User: My target is the UPF0235 protein HQ492_10785 from Chromatiales, or possibly one domain of it.

Target sequence: MSVRVHPRARHDEVVGVKDGHLHIRTTVPPTDGKANKAVTRMLADYLKIAPSRLTLLRGDSQRNKQFLIRV

Starting minibinder: SEEEESAAALRRILERMRRAVERGRLAAAGEMELPSPRIPRRHRETHELVRRAIRSARDSPEAREILTFFISSVERQLAQ

A model of the two together, with the target as the first chain:
Amino acid sequence: MSVRVHPRARHDEVVGVKDGHLHIRTTVPPTDGKANKAVTRMLADYLKIAPSRLTLLRGDSQRNKQFLIRV
Amino acid sequence: SEEEESAAALRRILERMRRAVERGRLAAAGEMELPSPRIPRRHRETHELVRRAIRSARDSPEAREILTFFISSVERQLAQ
Repeated sequence: MSVRVHPRARHDEVVGVKDGHLHIRTTVPPTDGKANKAVTRMLADYLKIAPSRLTLLRGDSQRNKQFLIRV
Repeated sequence: SEEEESAAALRRILERMRRAVERGRLAAAGEMELPSPRIPRRHRETHELVRRAIRSARDSPEAREILTFFISSVERQLAQ
């Protein structure tokens, strides 16, 4: 699942889908491990799935992130 | 194998969620009333996901798009 992170926002928000990416605003920089954890939690909460079902595959330090959805 | 059975089960859940999103879209357009179907107890978690997808798709065009994107992403992942 392709995600585009917009850092340094005033608040955390799941924005919507654009250009094949799910856009998410975060209050933290995208290059911090805290950002990866925050994005994972936001996705899990929004989708109502356990956070452990989401694994970051690519984009650990990038705004464009790729998540694996585990079954 | 267990992995193949788990993938098949997930594909069935995704198909039900995709249908649920479409029902929510039709209800928002006034083309369908949302039924309250009885679902067996053994499928309670799937039932809750389906109900949530219907409500989200009815109440928000953005949520409908996000749920569709999620479903498509999981489907692409399963197809490799």

Where does the binder sit?

Reply: All structures and binding outcomes here come from computation, not measurement. The site takes in the target's strand residues M1, V17, L22 and I69, helix residues Y46 and L47, and loop residues K48 and V71. The binder meets it mainly with helix 4, through I66, F69, F70, S73, V74 and Q77, while L10 and R52 reach in from helices 1 and 3.

User: Should I expect the binder substitution F70Q to boost binding?

Reply: No, expect a steep decline. The binder's F70, on helix 4, lies against target M1, L47 and I69, whereas the mutant cannot be placed reliably at all. A polar amide is probably a poor replacement for a ring among those greasy side chains. The starting design remains the running best.

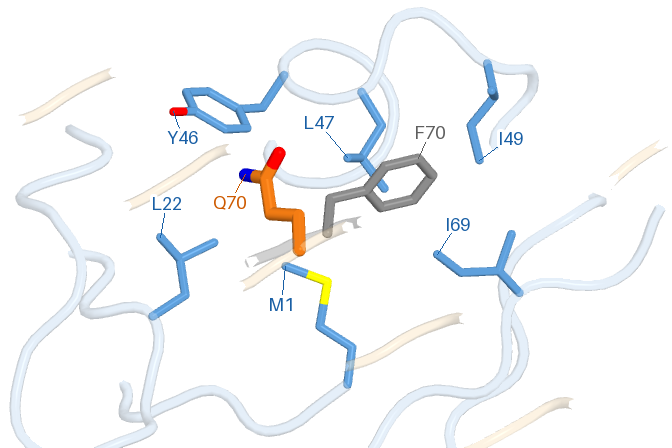
F70Q near target M1, L47 and I69, with the old side chain gray, the new one orange and target residues blue. Only one of the repeated predictions is pictured each time, with dashes for its possible hydrogen bonds; only those that persist from model to model count as bonds in the text.

User: Does the R52D mutant lose or gain affinity relative to the running best?

Reply: Neither, by prediction. On binder helix 3, R52 rests against target K48, and the shorter aspartate only grazes it. Reversing the charge beside a lysine might look attractive, but this contact seems to matter little. R52 stays.

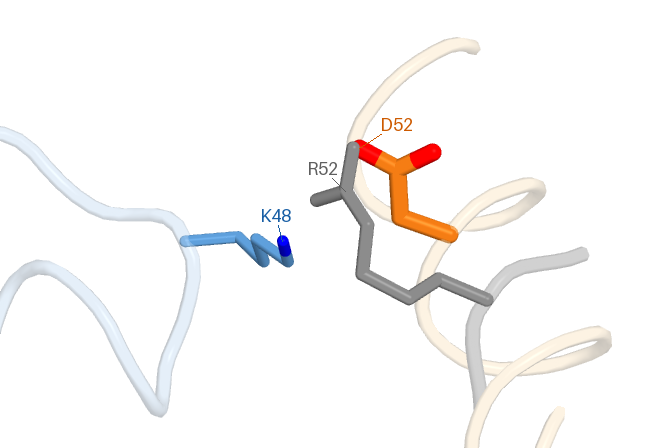
R52D beside target K48.

User: Assess whether F69N is likely to gain or lose affinity.

Reply: It is likely to lose a great deal. The binder's F69 spreads from helix 4 across target M1, V17, G20, H21 and L22, but with asparagine no dependable complex emerges. A short polar group presumably cannot cover that largely nonpolar surface. F69 stays.

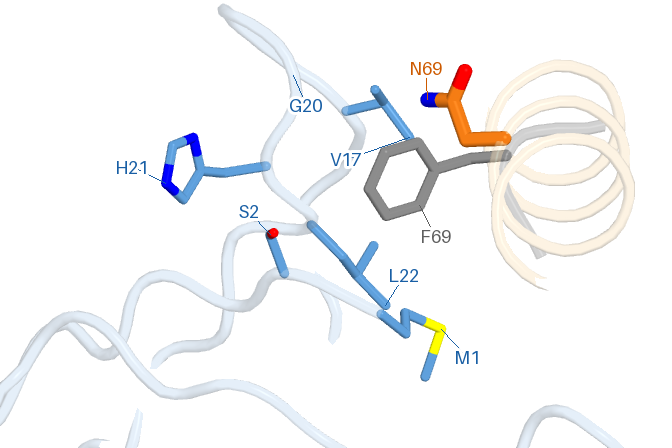
F69N laid onto the earlier design's pose, near target M1, V17, G20, H21 and L22.

User: Would R52W with A63V hurt how this binder sticks?

Reply: No, likely no real effect. Tryptophan leans on target K48 as arginine does, and on helix 4 valine skims target Y46 as lightly as alanine. The extra bulk finds no new partner, and neither substitution is kept.

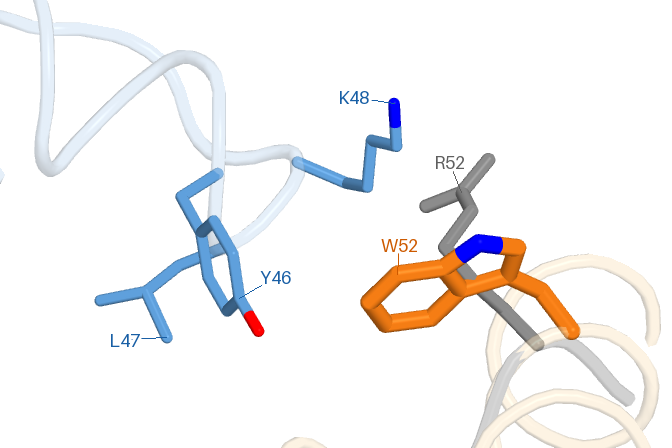
R52W with target Y46, L47 and K48.

User: Does the R52Q and F69H mutant bind less or more avidly than the running best?

Reply: Much less avidly, in the model. Its placement is uncertain, so neither R52's contact with target K48 nor F69's with the patch around target V17 has a trustworthy counterpart. The substitutions are not separated, but position 52 tolerates other changes, so I suspect histidine, a ring more polar than phenylalanine. Both are dropped.

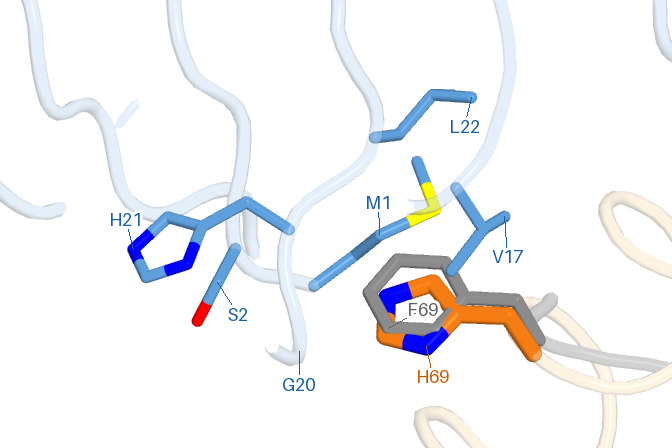
F69H laid onto the earlier design's pose, near target M1, V17, H21 and L22.

User: Is E65L bad news for binding?

Reply: No, good news: predicted binding rises sharply. On helix 4, E65 just brushes target V17, and leucine brushes both G16 and V17. The interface also shifts. Binder T46 now meets target V71, and binder L49 meets target I49 and R53, while binder L10 leaves target V71 and binder I66 leaves target G16 and L22.

Leucine's own light contacts hardly explain so large a gain. Removing a charge beside a nonpolar surface may let the binder settle better, bringing helix 3 into play. This mutant becomes the running best.

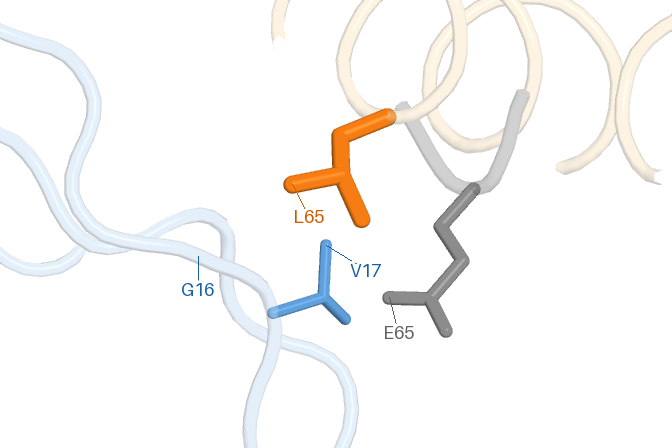
E65L beside target G16 and V17.

User: With L65 in place, should I expect R52Q plus F69N to boost binding?

Reply: No, expect a large drop. In the running best, R52 hardly reaches target K48, while F69 covers target M1, S2, V17, G20, H21 and L22. The mutant has no convincing binding mode. F69N alone does the same to the starting design, so it is the likely cause, and L65 does not rescue it. Neither substitution is kept.

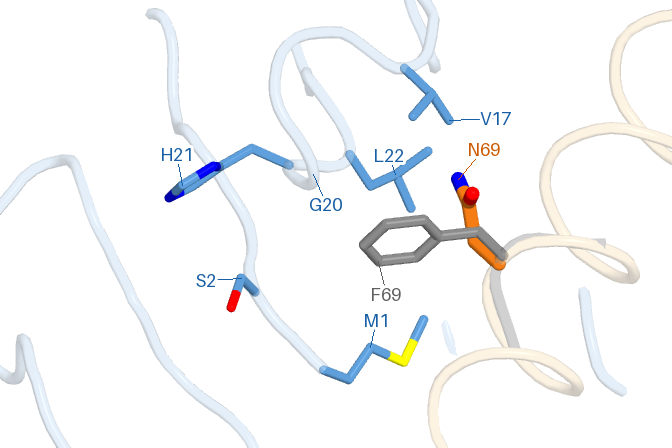
F69N laid onto the earlier design's pose, with target M1, S2, V17, G20, H21 and L22.

User: Does I66M lose or gain affinity?

Reply: It is predicted to lose heavily. From helix 4, I66 touches target V14, Y46 and L47. Methionine retains Y46 and L47 but trades V14 for M1 and L22. Meanwhile, binder F69 loses target S2 and binder Q77 gains target L68. These contacts don't explain the loss, though a compact, branched side chain may fit better than a long, flexible one. I66 stays.

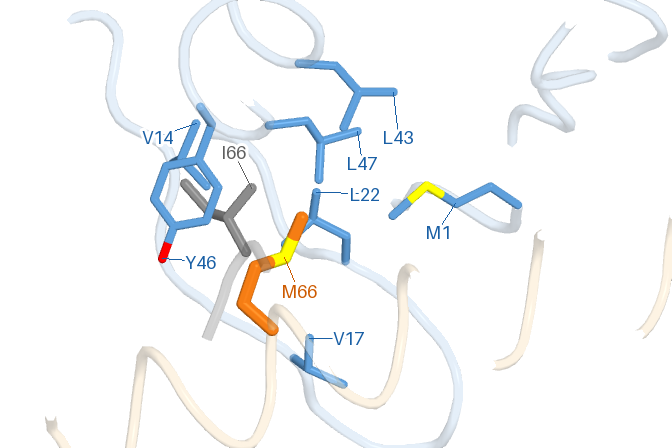
I66M among target M1, V14, L22, Y46 and L47.

User: Is T46L with Q77I likely to gain or lose affinity?

Reply: Likely to lose, and badly. Binder T46, on helix 3, touches target V71, while Q77, on helix 4, lies against target I69 and hydrogen-bonds to its backbone. The mutant's position on the target is unresolved. Isoleucine's side chain cannot make that bond, which may matter, but either substitution could be responsible. Both are discarded.

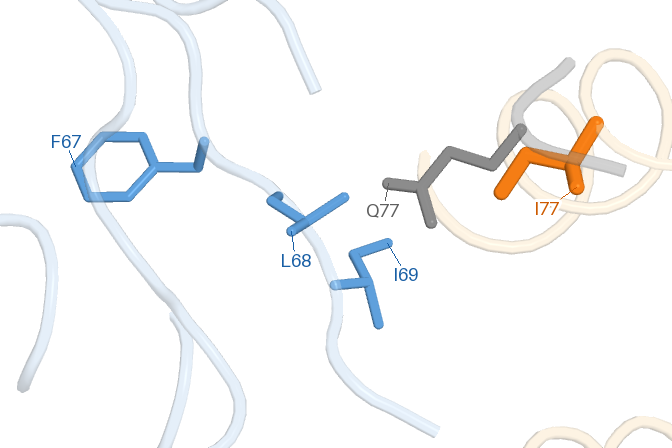
Q77I near target F67, L68 and I69.

User: Would L49W hurt how the binder sticks?

Reply: Yes, it is predicted to hurt severely. Binder L49, on helix 3, nestles against target I49 and R53, and with tryptophan there is no credible docked arrangement. The double ring is probably too big for that spot, so leucine stays.

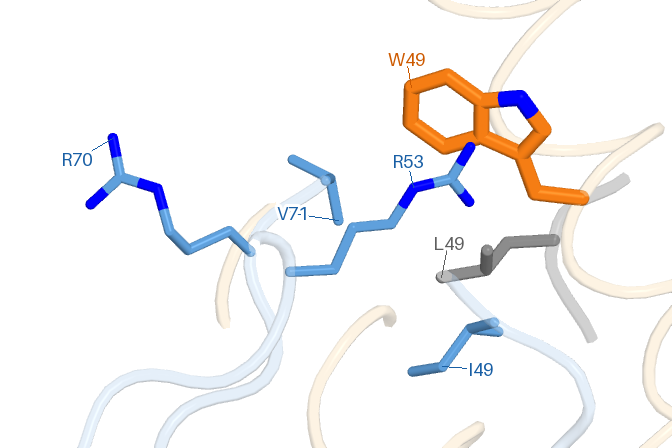
L49W near target I49, R53 and V71.

User: Does L49E bind less or more avidly than the running best?

Reply: Far less avidly, the prediction says, with no settled pose to inspect. Glutamate could in principle pair with target R53, but it would put a charge where leucine meets target I49. Together with tryptophan, this suggests the position needs both modest size and nonpolar character. It is not adopted.

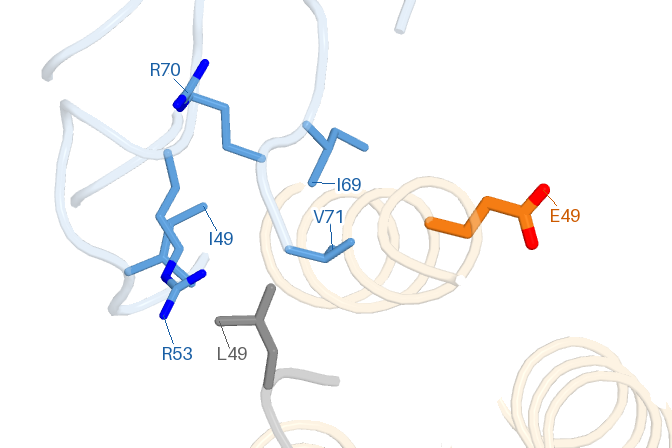
L49E laid onto the earlier design's pose, near target I49, R53 and I69.

User: Is L67F bad news for binding?

Reply: No, computed binding improves. On helix 4, L67 only just reaches target L47, whereas phenylalanine sits against both Y46 and L47. Next door, binder I66 exchanges target V14 for L22. The larger ring plausibly closes a gap against the target's helix. This mutant, with L65 and F67, is the new running best.

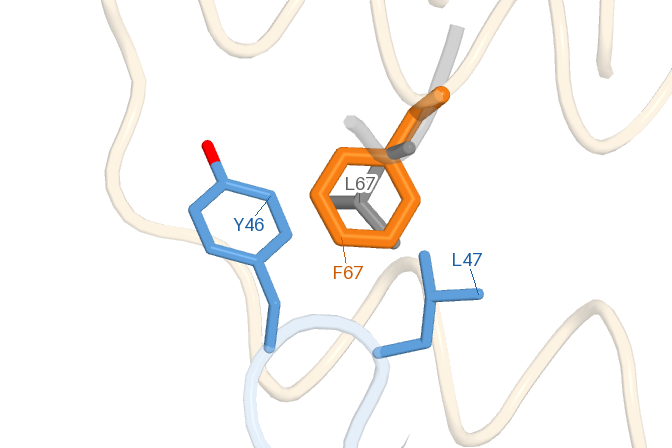
L67F beside target Y46 and L47.

User: Should I expect F70Y to boost binding?

Reply: No, expect a major decline. Binder F70 now contacts target L47 and I69, and adding just a hydroxyl leaves the complex poorly defined. As with glutamine, the likely trouble is a polar group in nonpolar surroundings, perhaps worsened by crowding. F70 stays.

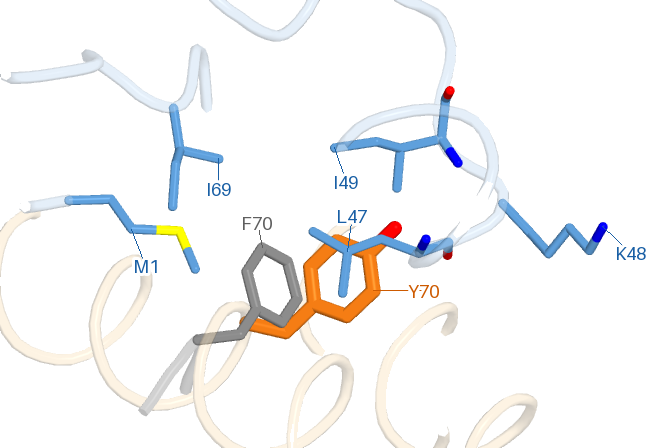
F70Y laid onto the earlier design's pose, near target M1, L47, I49 and I69.

User: Does the F69M and L78I mutant lose or gain affinity?

Reply: It gains predicted affinity. Methionine keeps phenylalanine's contacts with target M1, V17, G20 and H21, but gives up S2 and L22. Further along helix 4, isoleucine grazes target V71 just as leucine does. The contacts don't account for the gain, and neither substitution can be credited alone. Still, set against asparagine and histidine, methionine suggests that binder position 69 needs to be nonpolar but not necessarily aromatic. Both substitutions join the running best.

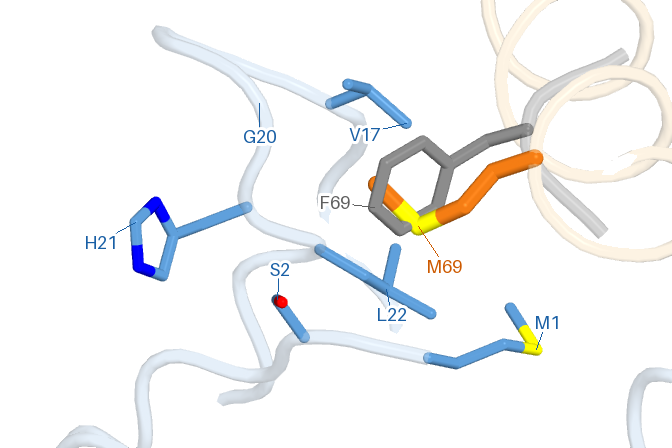
F69M with target M1, S2, V17, G20, H21 and L22.

User: Is T46Y likely to gain or lose affinity?

Reply: Likely neither; affinity probably holds. The binder's new tyrosine keeps threonine's contact with target V71 and adds a hydrogen bond to the backbone of target I69. Binder E45 and L49 also reach target V71, and binder S73 reaches target M1, but binder V74 and Q77 lose V71. The gains and losses may simply cancel. T46 stays.

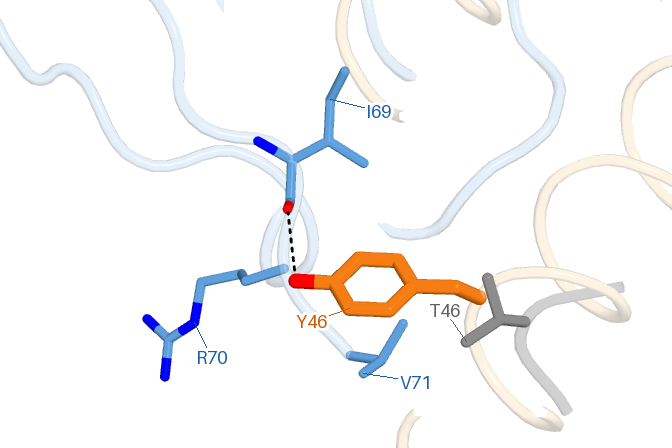
T46Y near target I69, R70 and V71.

User: Would L65F hurt how the binder sticks?

Reply: Yes, it is predicted to hurt a lot. Binder L65 by now rests fully on target V17, and phenylalanine touches both V17 and G20. Its neighbors suffer, though: binder I66 loses target G16, binder F67 loses target Y46, and binder M69 loses target V17. The ring seems to nudge helix 4 out of place. Leucine, which avoids both this bulk and glutamate's charge, stays.

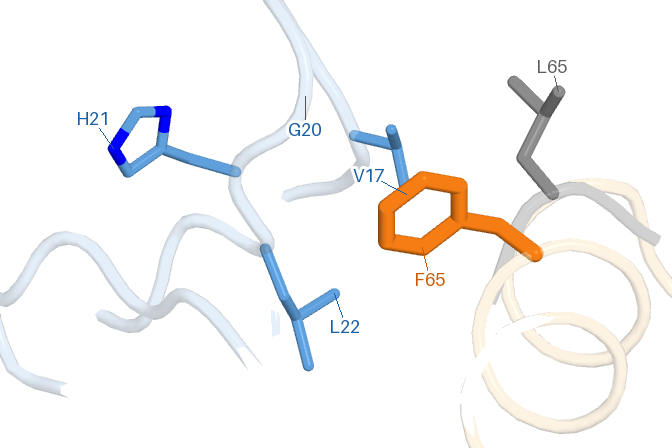
L65F near target V17, G20, H21 and L22.

User: Does L49F with A53S bind less or more avidly than the running best?

Reply: Much less avidly, as modelled. Phenylalanine keeps leucine's contacts with target I49 and R53 and adds target I69 and V71. Also on helix 3, binder A53 skims target L47, while serine hydrogen-bonds to that residue's backbone. On helix 4, I66 swaps target G16 for V17, and F70 loses target M1.

Added contacts need not mean a better fit. An oversized ring would agree with the L49W result, but serine's share is unknown. Neither substitution is kept.

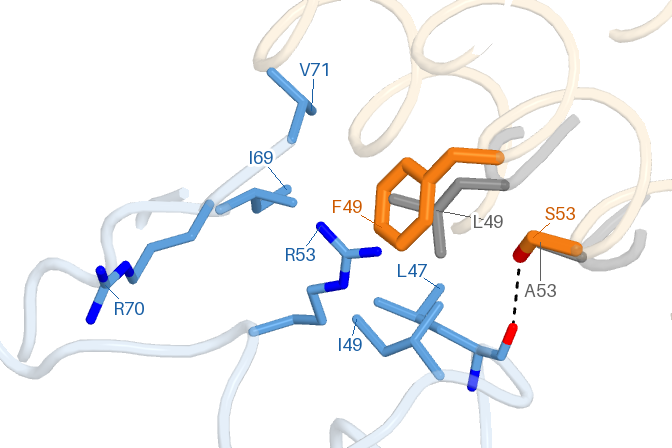
L49F and A53S with target L47, I49, R53, I69 and V71.

User: Which design is best overall?

Reply: The one carrying E65L, L67F, F69M and L78I. It is predicted to bind far better than the starting design, and its modelled interface is well defined.

Its sequence: SEEEESAAALRRILERMRRAVERGRLAAAGEMELPSPRIPRRHRETHELVRRAIRSARDSPEARLIFTMFISSVERQIAQ

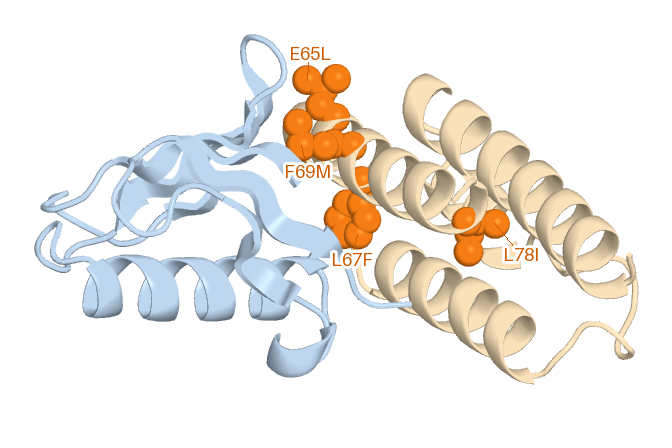
The whole final complex, with the target pale blue, the binder pale orange and side chains that differ from the start as orange spheres.

User: What does this target want from a binder?

Reply: The predictions favor a closely fitted, nonpolar face on helix 4. That means leucine at binder position 65 against target V17, isoleucine at 66 against target G16, L22 and Y46, and phenylalanine at 67 against target Y46 and L47. Position 69 suits a sizeable nonpolar residue over target M1, V17, G20 and H21, with methionine favored when paired with I78. Position 70 suits phenylalanine among target M1, L47 and I69.

Binder V74 and Q77 cover the target's end, from L68 to V71. On helix 3, the predictions favor leucine at 49 against target I49 and R53, flanked by T46 at target V71 and S56 at target K48. Binder position 52 appears permissive, and 46 also accepts tyrosine.

They disfavor polar groups at binder positions 69 and 70, glutamate at 49 or 65, methionine at 66, and large rings at 65 and probably 49. An extra contact or hydrogen bond is no assurance of better predicted binding, especially when neighboring residues lose their own contacts.